Biochemist: Which surface of the target, the ribosome association toxin PasT (RatA) from Rhodococcus, does this minibinder cover?

The target: MPVMIIEREIEHAHAHEVYERIADVESYPTVAASILQVQVTDRDGDRCTSHWDVAFRGGILRWVESDEFDRVNLRSTFEQVDGDLAAFRGSWSVQDLEPGVRITFTAEFDLGMPSLAAMLDPVAERALRANITELIDAFSSEQPSAGRLVAADSTGKGQ

The starting binder: NEEEVREFIKFIKKLLKTATGEDKAKLKELLNIAEEYLNDNGTPNAEVITDPDFLEEFFVLLVRAQRRRRRRERRRRRRRRAR

Folding the sequences together gives this model.
């Protein structure tokens, strides 16, 4: 089962603010074009169930996952409970670097087609990496999502 | 390599047994490309089969086929329980 790790360091960011953007999963469609819909159906404290529609190359992946949020350690975990993959699980973490933060995303997946895994696993990893990179770019560039196009106009020289 | 293309062809033919409409047409196109590789060893067609964009299209078709299979299995379970 392939494991993917993506890390990004952000010099001008606050750890709790970045974490809250990561935890606000229903906002993802507003900041990442490949994420079509996220709907939370249950919330119970630090846990929720969420439903995902994610685009890739003219297709849609759909799944339901269980999410757990740890605001003390700035970590979250997710695991697919039903959906298009055989298995999909991962975690987010935010580390305070003082100054700045480090975002770490880790995931593992199983497509459920072992005879095609060597051929298709790199394809799935490329797509997931693109989606996660898009999210991390959004989390790195602005707070909160009050009009992404306006923020993009104002960031060119003020960094 | 050639062995991987033969496994790819087997899987396409398996999917074609139940494919309909536009998905069937896309699978036939992918099958033609893979079979051309086997007939003309070492051609640019080998680069197409290993191209990530080509494999992503194939992956989409696989996901659709598996989703349809899960829907059929759920319907069969409901019918058995209803009787």
């Amino acid at each position: 089962m392939p494991v993917m790790i993506i890390e990004r360091e952000i010099e001008h960011a606050h750890a709790h603010e970045v974490y809250e953007r990561i935890a606000d999963v229903e906002s993802y469609p507003t900041v990442a074009a490949s994420i079509l819909q996220v709907q939370v159906t249950d919330r119970d404290g630090d846990r929720c169930t969420s439903h995902w529609d994610v685009a890739f190359r003219g297709g849609i992946l759909r799944w339901v996952e269980s999410d757990e949020f740890d605001r003390v350690n700035l970590r979250s975990t997710f695991e697919q409970v039903d959906g298009d993959l055989a298995a999909f699980r991962g975690s987010w973490s935010v580390q305070d670097l003082e100054p700045g933060v480090r975002i770490t995303f880790t995931a593992e997946f199983d497509l459920g087609m072992p005879s095609l895994a060597a051929m298709l696993d790199p394809v799935a990893e490329r797509a997931l990496r693109a989606n996660i990179t898009e999210l991390i770019d959004a989390f790195s560039s602005e707070q909160p999502s009050a009009g992404r196009l306006v923020a993009a106009d104002s960031t060119g020289k003020g960094q | 390599n050639e062995e991987e293309v033969r496994e790819f062809i087997k899987f396409i033919k398996k999917l074609l047994k139940t494919a309909t409409g536009e998905d069937k047409a896309k699978l036939k196109e992918l099958l033609n490309i893979a079979e051309e590789y086997l007939n003309d060893n070492g051609t640019p067609n080998a680069e197409v089969i290993t191209d990530p964009d080509f494999l992503e299209e194939f992956f989409v078709l696989l996901v659709r086929a598996q989703r349809r299979r899960r829907r059929r299995e759920r319907r069969r379970r409901r019918r058995r329980r209803a009787r």

Structural biologist: A hydrophobic patch formed by the target's Phe56, Leu61, Leu111 and a helix bearing Leu116, Met119 and Leu120, with Arg57, Asp84 and Arg126 around the rim. The binder uses its first and fourth helices. All structures and outcomes here are computed, and no binding has been measured.

Biochemist: In the binder's fourth helix, Val60 rests on target Phe56 and Gly59, while Gln66 grazes Asp84 and the Leu111 loop. Assume p.Val60Ala and p.Gln66Leu are introduced. Is binding predicted to drop?

Structural biologist: No, it's predicted to stay level, so neither is kept. Ala60 retains only the Phe56 contact, and Leu66 finds no lasting partner.

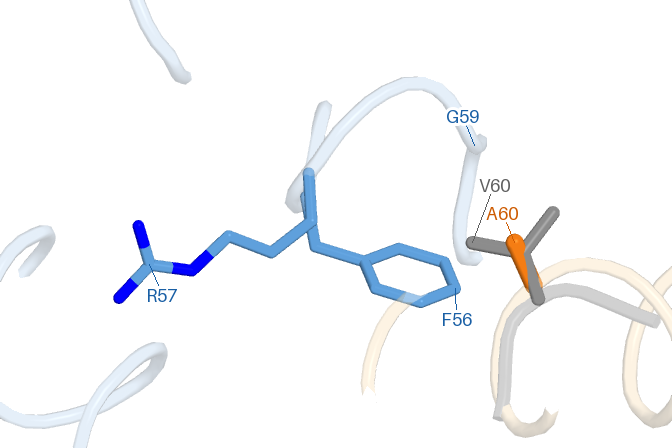
Binder edit p.Val60Ala near target Phe56, Arg57 and Gly59, with the old side chain gray, the new one orange and target residues blue. In every panel, a dashed line is a polar contact in that particular model; the text goes by what most predictions agree on, which may be fewer bonds.

Biochemist: Binder Glu4, in the first helix, brushes target Met119. Phe59, in the fourth, sits against target Phe56, Leu61, Leu111 and Leu120. Your verdict on p.Glu4Val with p.Phe59Trp: help, hindrance or neither?

Structural biologist: Neither, by prediction, and the starting design stays. Val4 settles against Met119, and Trp59 trades Leu120 for Ala124. The pairing hides what each does alone.

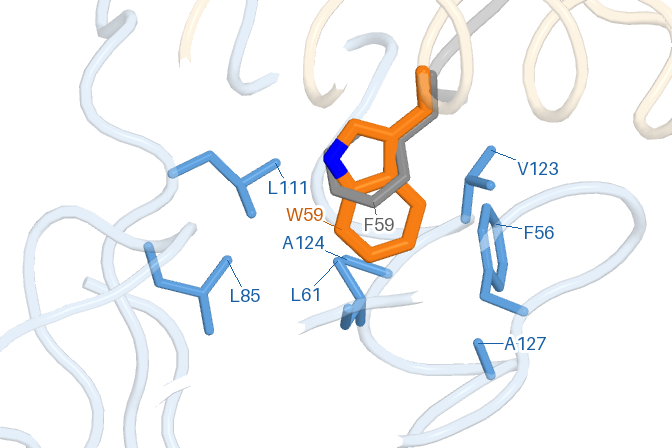
Edit p.Phe59Trp among target Phe56, Leu61, Leu111 and Ala124.

Biochemist: The binder's first helix also meets target Met119 through Phe8. True or false: p.Phe8Met costs some binding.

Structural biologist: False; it gains predicted binding and becomes the best design so far. Met8 keeps that contact, while binder Glu7 gains a hydrogen bond to target Ser115, Phe11 reaches Met113 and Phe58 reaches Met119. Removing the rigid ring may let the helices settle better.

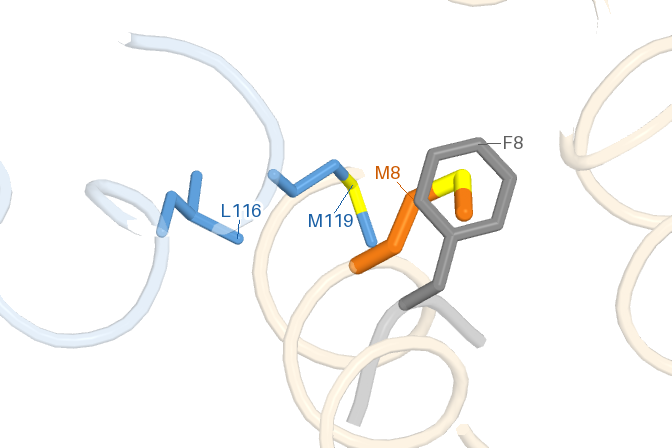
Edit p.Phe8Met beside target Leu116 and Met119.

Biochemist: With Met8 now against target Met119, is binding enhanced by p.Met8Val?

Structural biologist: No, essentially unaltered in the prediction, so Met8 stays. Valine touches Met119 too, suggesting that a smaller aliphatic side chain suffices.

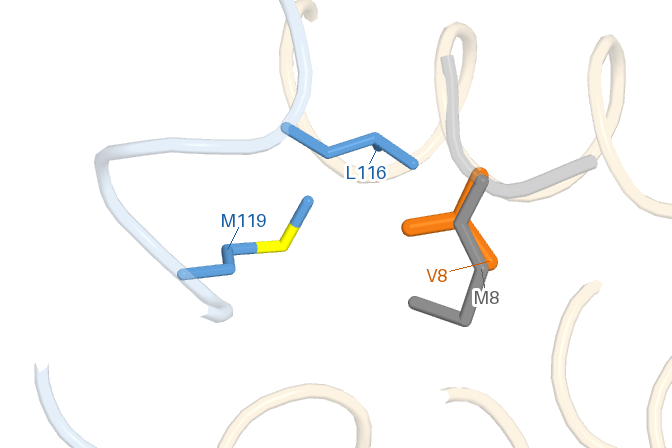
Edit p.Met8Val beside target Leu116 and Met119.

Biochemist: Binder Val63 lies against target Leu61 and Asp84. Suppose we take p.Val63Tyr. Does predicted binding fall?

Structural biologist: Yes, it falls, and the edit is dropped. Tyrosine keeps both contacts and hydrogen-bonds to the backbone of target Arg62, but binder Arg67 loses its bond to the target's Ile60 backbone. The ring probably crowds its neighbours.

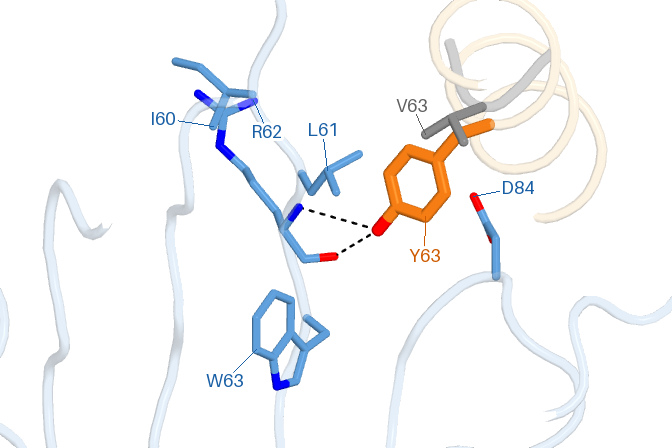
Edit p.Val63Tyr near target Ile60, Leu61, Arg62 and Asp84.

Biochemist: Binder Arg64 skims target Gly58. Arg67 bonds to that Ile60 backbone, lies against Arg62 and forms a salt bridge with Asp84. Would p.Arg64Leu with p.Arg67Trp help, hinder or do neither?

Structural biologist: A large predicted hindrance, so both are discarded. The binder can't be placed reliably, leaving no new contacts to read. Removing positive charge near Asp84 is a plausible cause, but I can't blame either edit alone.

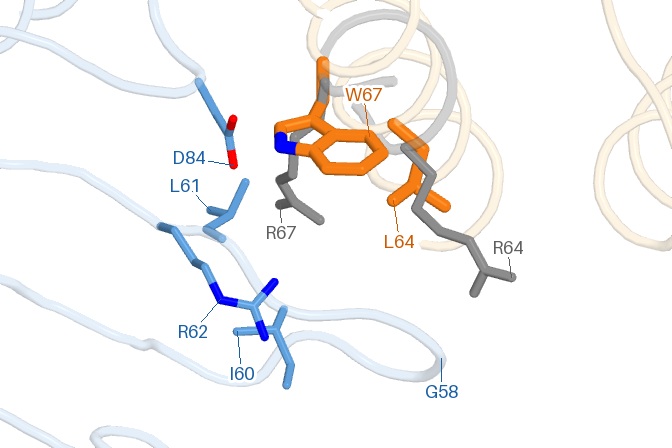
Edits p.Arg64Leu and p.Arg67Trp near target Gly58, Ile60, Arg62 and Asp84.

Biochemist: Binder Phe59 still sits among target Phe56, Leu61, Leu111 and Leu120. True or false: p.Phe59Trp by itself loses binding.

Structural biologist: False; predicted binding rises, and this is now the best design so far. Tryptophan keeps those partners and adds Ala124, probably filling the hydrophobic hollow more fully. The earlier, level design had Val4 and Phe8, so the benefit may depend on context.

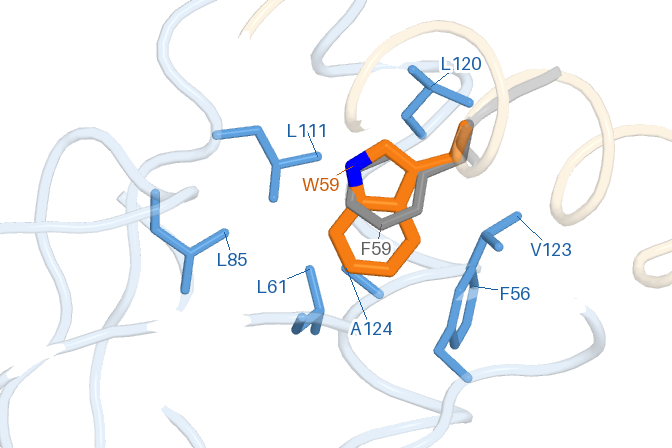
Edit p.Phe59Trp among target Phe56, Leu61, Leu111, Leu120 and Ala124.

Biochemist: In this design, the binder's own Leu61 and Gln66 make no persistent target contact. Do p.Leu61Val and p.Gln66Asn enhance binding?

Structural biologist: Yes, it's predicted to be enhanced, and both join the best design so far. Val61 just grazes target Gly58, while Asn66 hydrogen-bonds to the Gly112 backbone and lies against Met113. Binder Pro52 also gains a backbone bond to target Arg126. A short amide seems suited to the Gly112 loop, though the credit can't be divided.

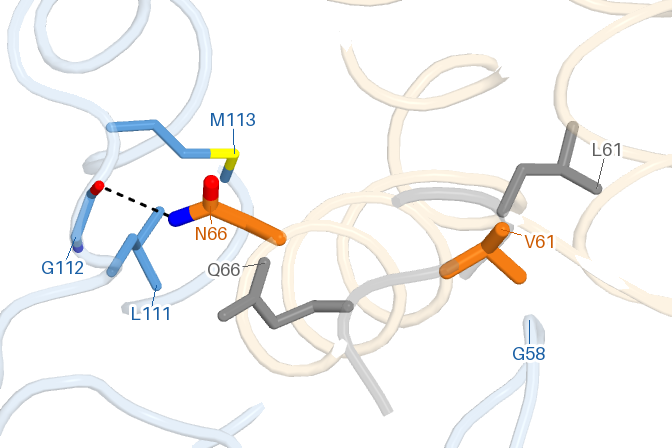
Edits p.Gln66Asn and p.Leu61Val near target Gly58, Leu111, Gly112 and Met113.

Biochemist: Binder Glu57 lies along target Arg57 and forms a salt bridge with it. If p.Glu57Phe is introduced, is binding expected to drop?

Structural biologist: Yes, a steep drop is predicted, so Glu57 stays. Phenylalanine leaves Arg57 for target Gly58. A bulky, nonpolar ring probably fits this polar rim poorly.

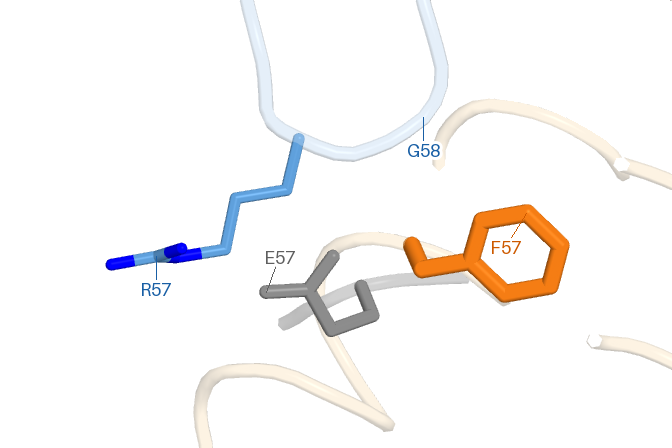
Edit p.Glu57Phe beside target Arg57 and Gly58.

Biochemist: Binder Arg64 now touches target Asp84, close to the like charge of Arg62. What's your verdict on p.Arg64Lys?

Structural biologist: Neither help nor hindrance is predicted, and it isn't kept. Lysine forms a salt bridge with Asp84 and bonds to the Ile60 backbone, but remains near Arg62. Either basic residue seems to serve.

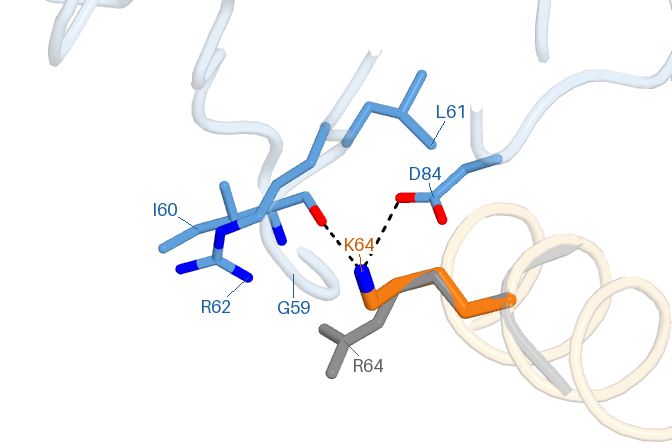
Edit p.Arg64Lys near target Ile60, Arg62 and Asp84.

Biochemist: Binder Glu7 only brushes target Ser115 and Leu116, and Leu30, in the second helix, has no regular target partner. True or false: p.Glu7Ala with p.Leu30Gly costs binding.

Structural biologist: False; predicted binding is retained, and the best design so far stands. Ala7 brushes the same residues and Gly30 stays clear, so both positions look peripheral to the interface.

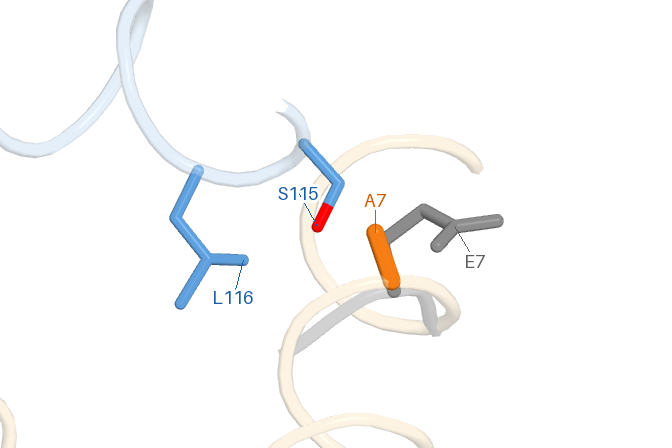
Edit p.Glu7Ala near target Ser115 and Leu116.

Biochemist: Binder Asn66 bonds to the target's Gly112 backbone and touches Met113. Is binding enhanced by p.Asn66Arg?

Structural biologist: No, it's greatly diminished in the prediction, so Asn66 stays. Arginine bonds to the Leu111 backbone instead and lies against Gly112 and Met113, while binder Glu57 loses target Arg57. A long, charged side chain against this uncharged loop may shift the helix.

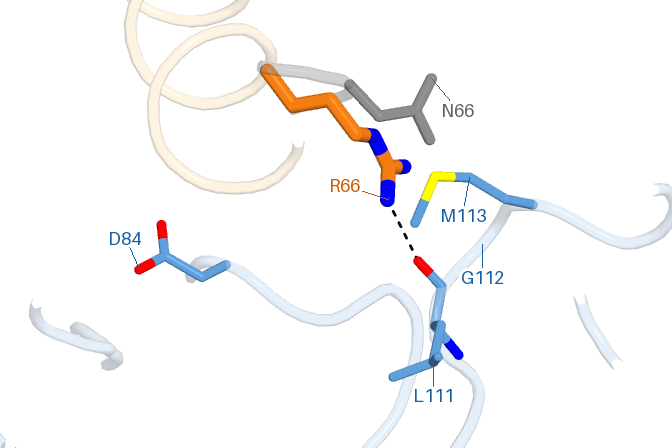
Edit p.Asn66Arg near target Leu111, Gly112 and Met113.

Biochemist: Back to binder Glu57 and its salt bridge with target Arg57. Assuming p.Glu57Asn, is a drop in binding predicted?

Structural biologist: No, it's predicted to hold level, and Glu57 remains. Asparagine still lies against Arg57, without the salt bridge. That suggests phenylalanine's trouble is its bulk or nonpolar character more than the missing charge.

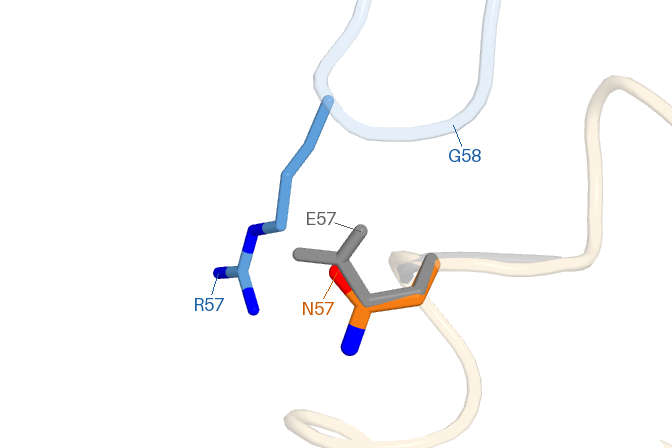
Edit p.Glu57Asn beside target Arg57 and Gly58.

Biochemist: Binder Glu4 now rests on target Met119. Is p.Glu4Asn a help, a hindrance or neither?

Structural biologist: Neither, really, as modelled, so it's set aside. Asparagine keeps the contact, which apparently needs no charge.

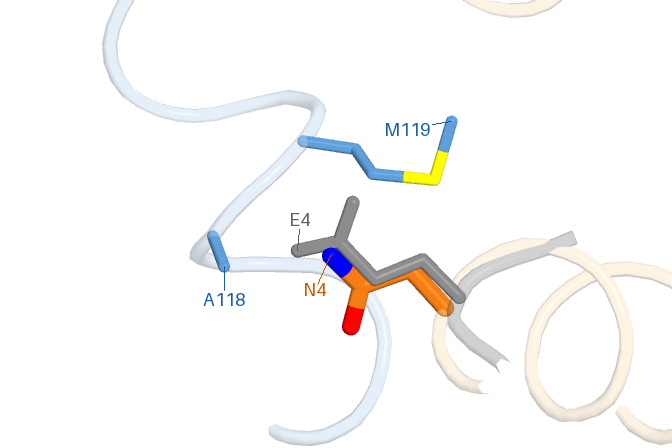
Edit p.Glu4Asn beside target Ala118 and Met119.

Biochemist: Binder Lys24, in the second helix, and Arg74, in the fourth, make no sustained target contact. True or false: p.Lys24Arg with p.Arg74Ala weakens binding.

Structural biologist: False; binding is predicted to hold, and neither is adopted. The replacements don't engage the target either, which probably explains it.

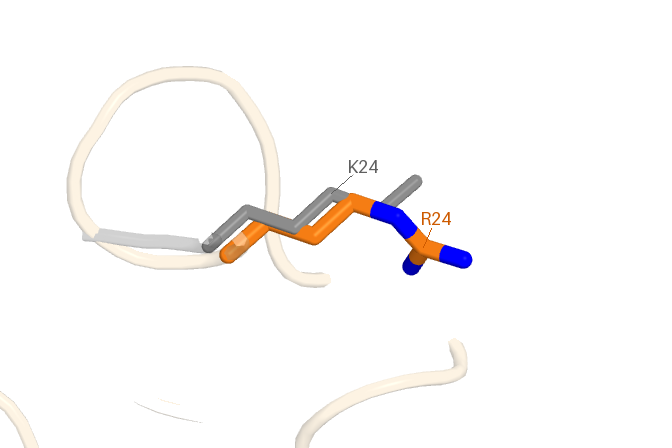
Edit p.Lys24Arg, with no target residue near enough to draw.

Biochemist: Binder Ile49, in the third helix, just reaches target Met119. Does p.Ile49Val enhance binding?

Structural biologist: No, the prediction is essentially unaltered, and Ile49 stays. The shorter valine loses a contact that was probably contributing little.

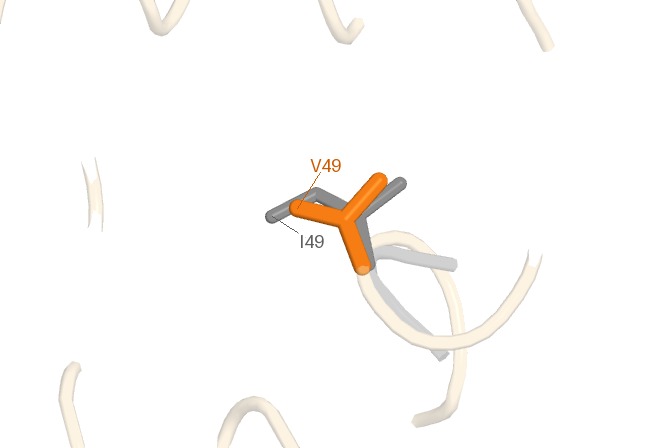
Edit p.Ile49Val, with no target residue near enough to draw.

Biochemist: Which design is best overall?

Structural biologist: The one carrying p.Phe8Met, p.Phe59Trp, p.Leu61Val and p.Gln66Asn. Its interface is confidently modelled, and it's predicted to bind far better than the start.

Its sequence: NEEEVREMIKFIKKLLKTATGEDKAKLKELLNIAEEYLNDNGTPNAEVITDPDFLEEFWVVLVRANRRRRRRERRRRRRRRAR

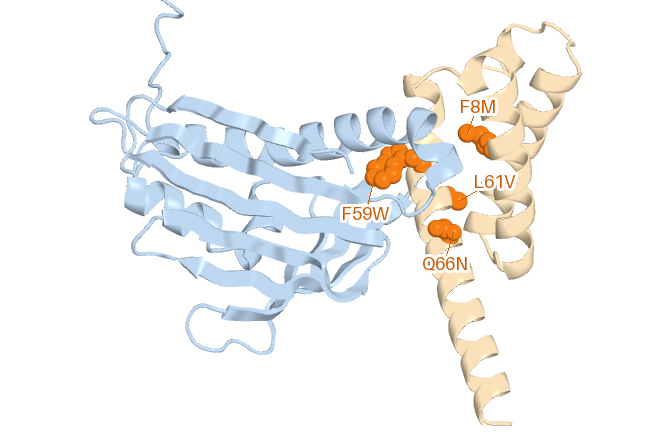
The whole final complex, with the target pale blue, the binder pale orange and the side chains that differ from the start as orange spheres.

Biochemist: So what does this target want from a binder?

Structural biologist: The predictions favor a hydrophobic centre with a polar rim. Binder position 59 suits tryptophan, against target Phe56, Leu61, Leu111 and Ala124, supported by binder Leu55, Val60, Leu62 and a compact Val63. Position 8 prefers an aliphatic residue against target Met119, with binder Phe11 covering Met113 and Leu116.

At the rim, they favor asparagine at 66 for the target's Gly112 backbone, at least when paired with Val61, and a polar residue at 57 beside target Arg57. Binder Asp53 and Glu56 pair with target Arg126, and basic residues at 64 and 67 face Asp84. Avoid phenylalanine at 57, tyrosine at 63, arginine at 66, and making 64 and 67 hydrophobic together.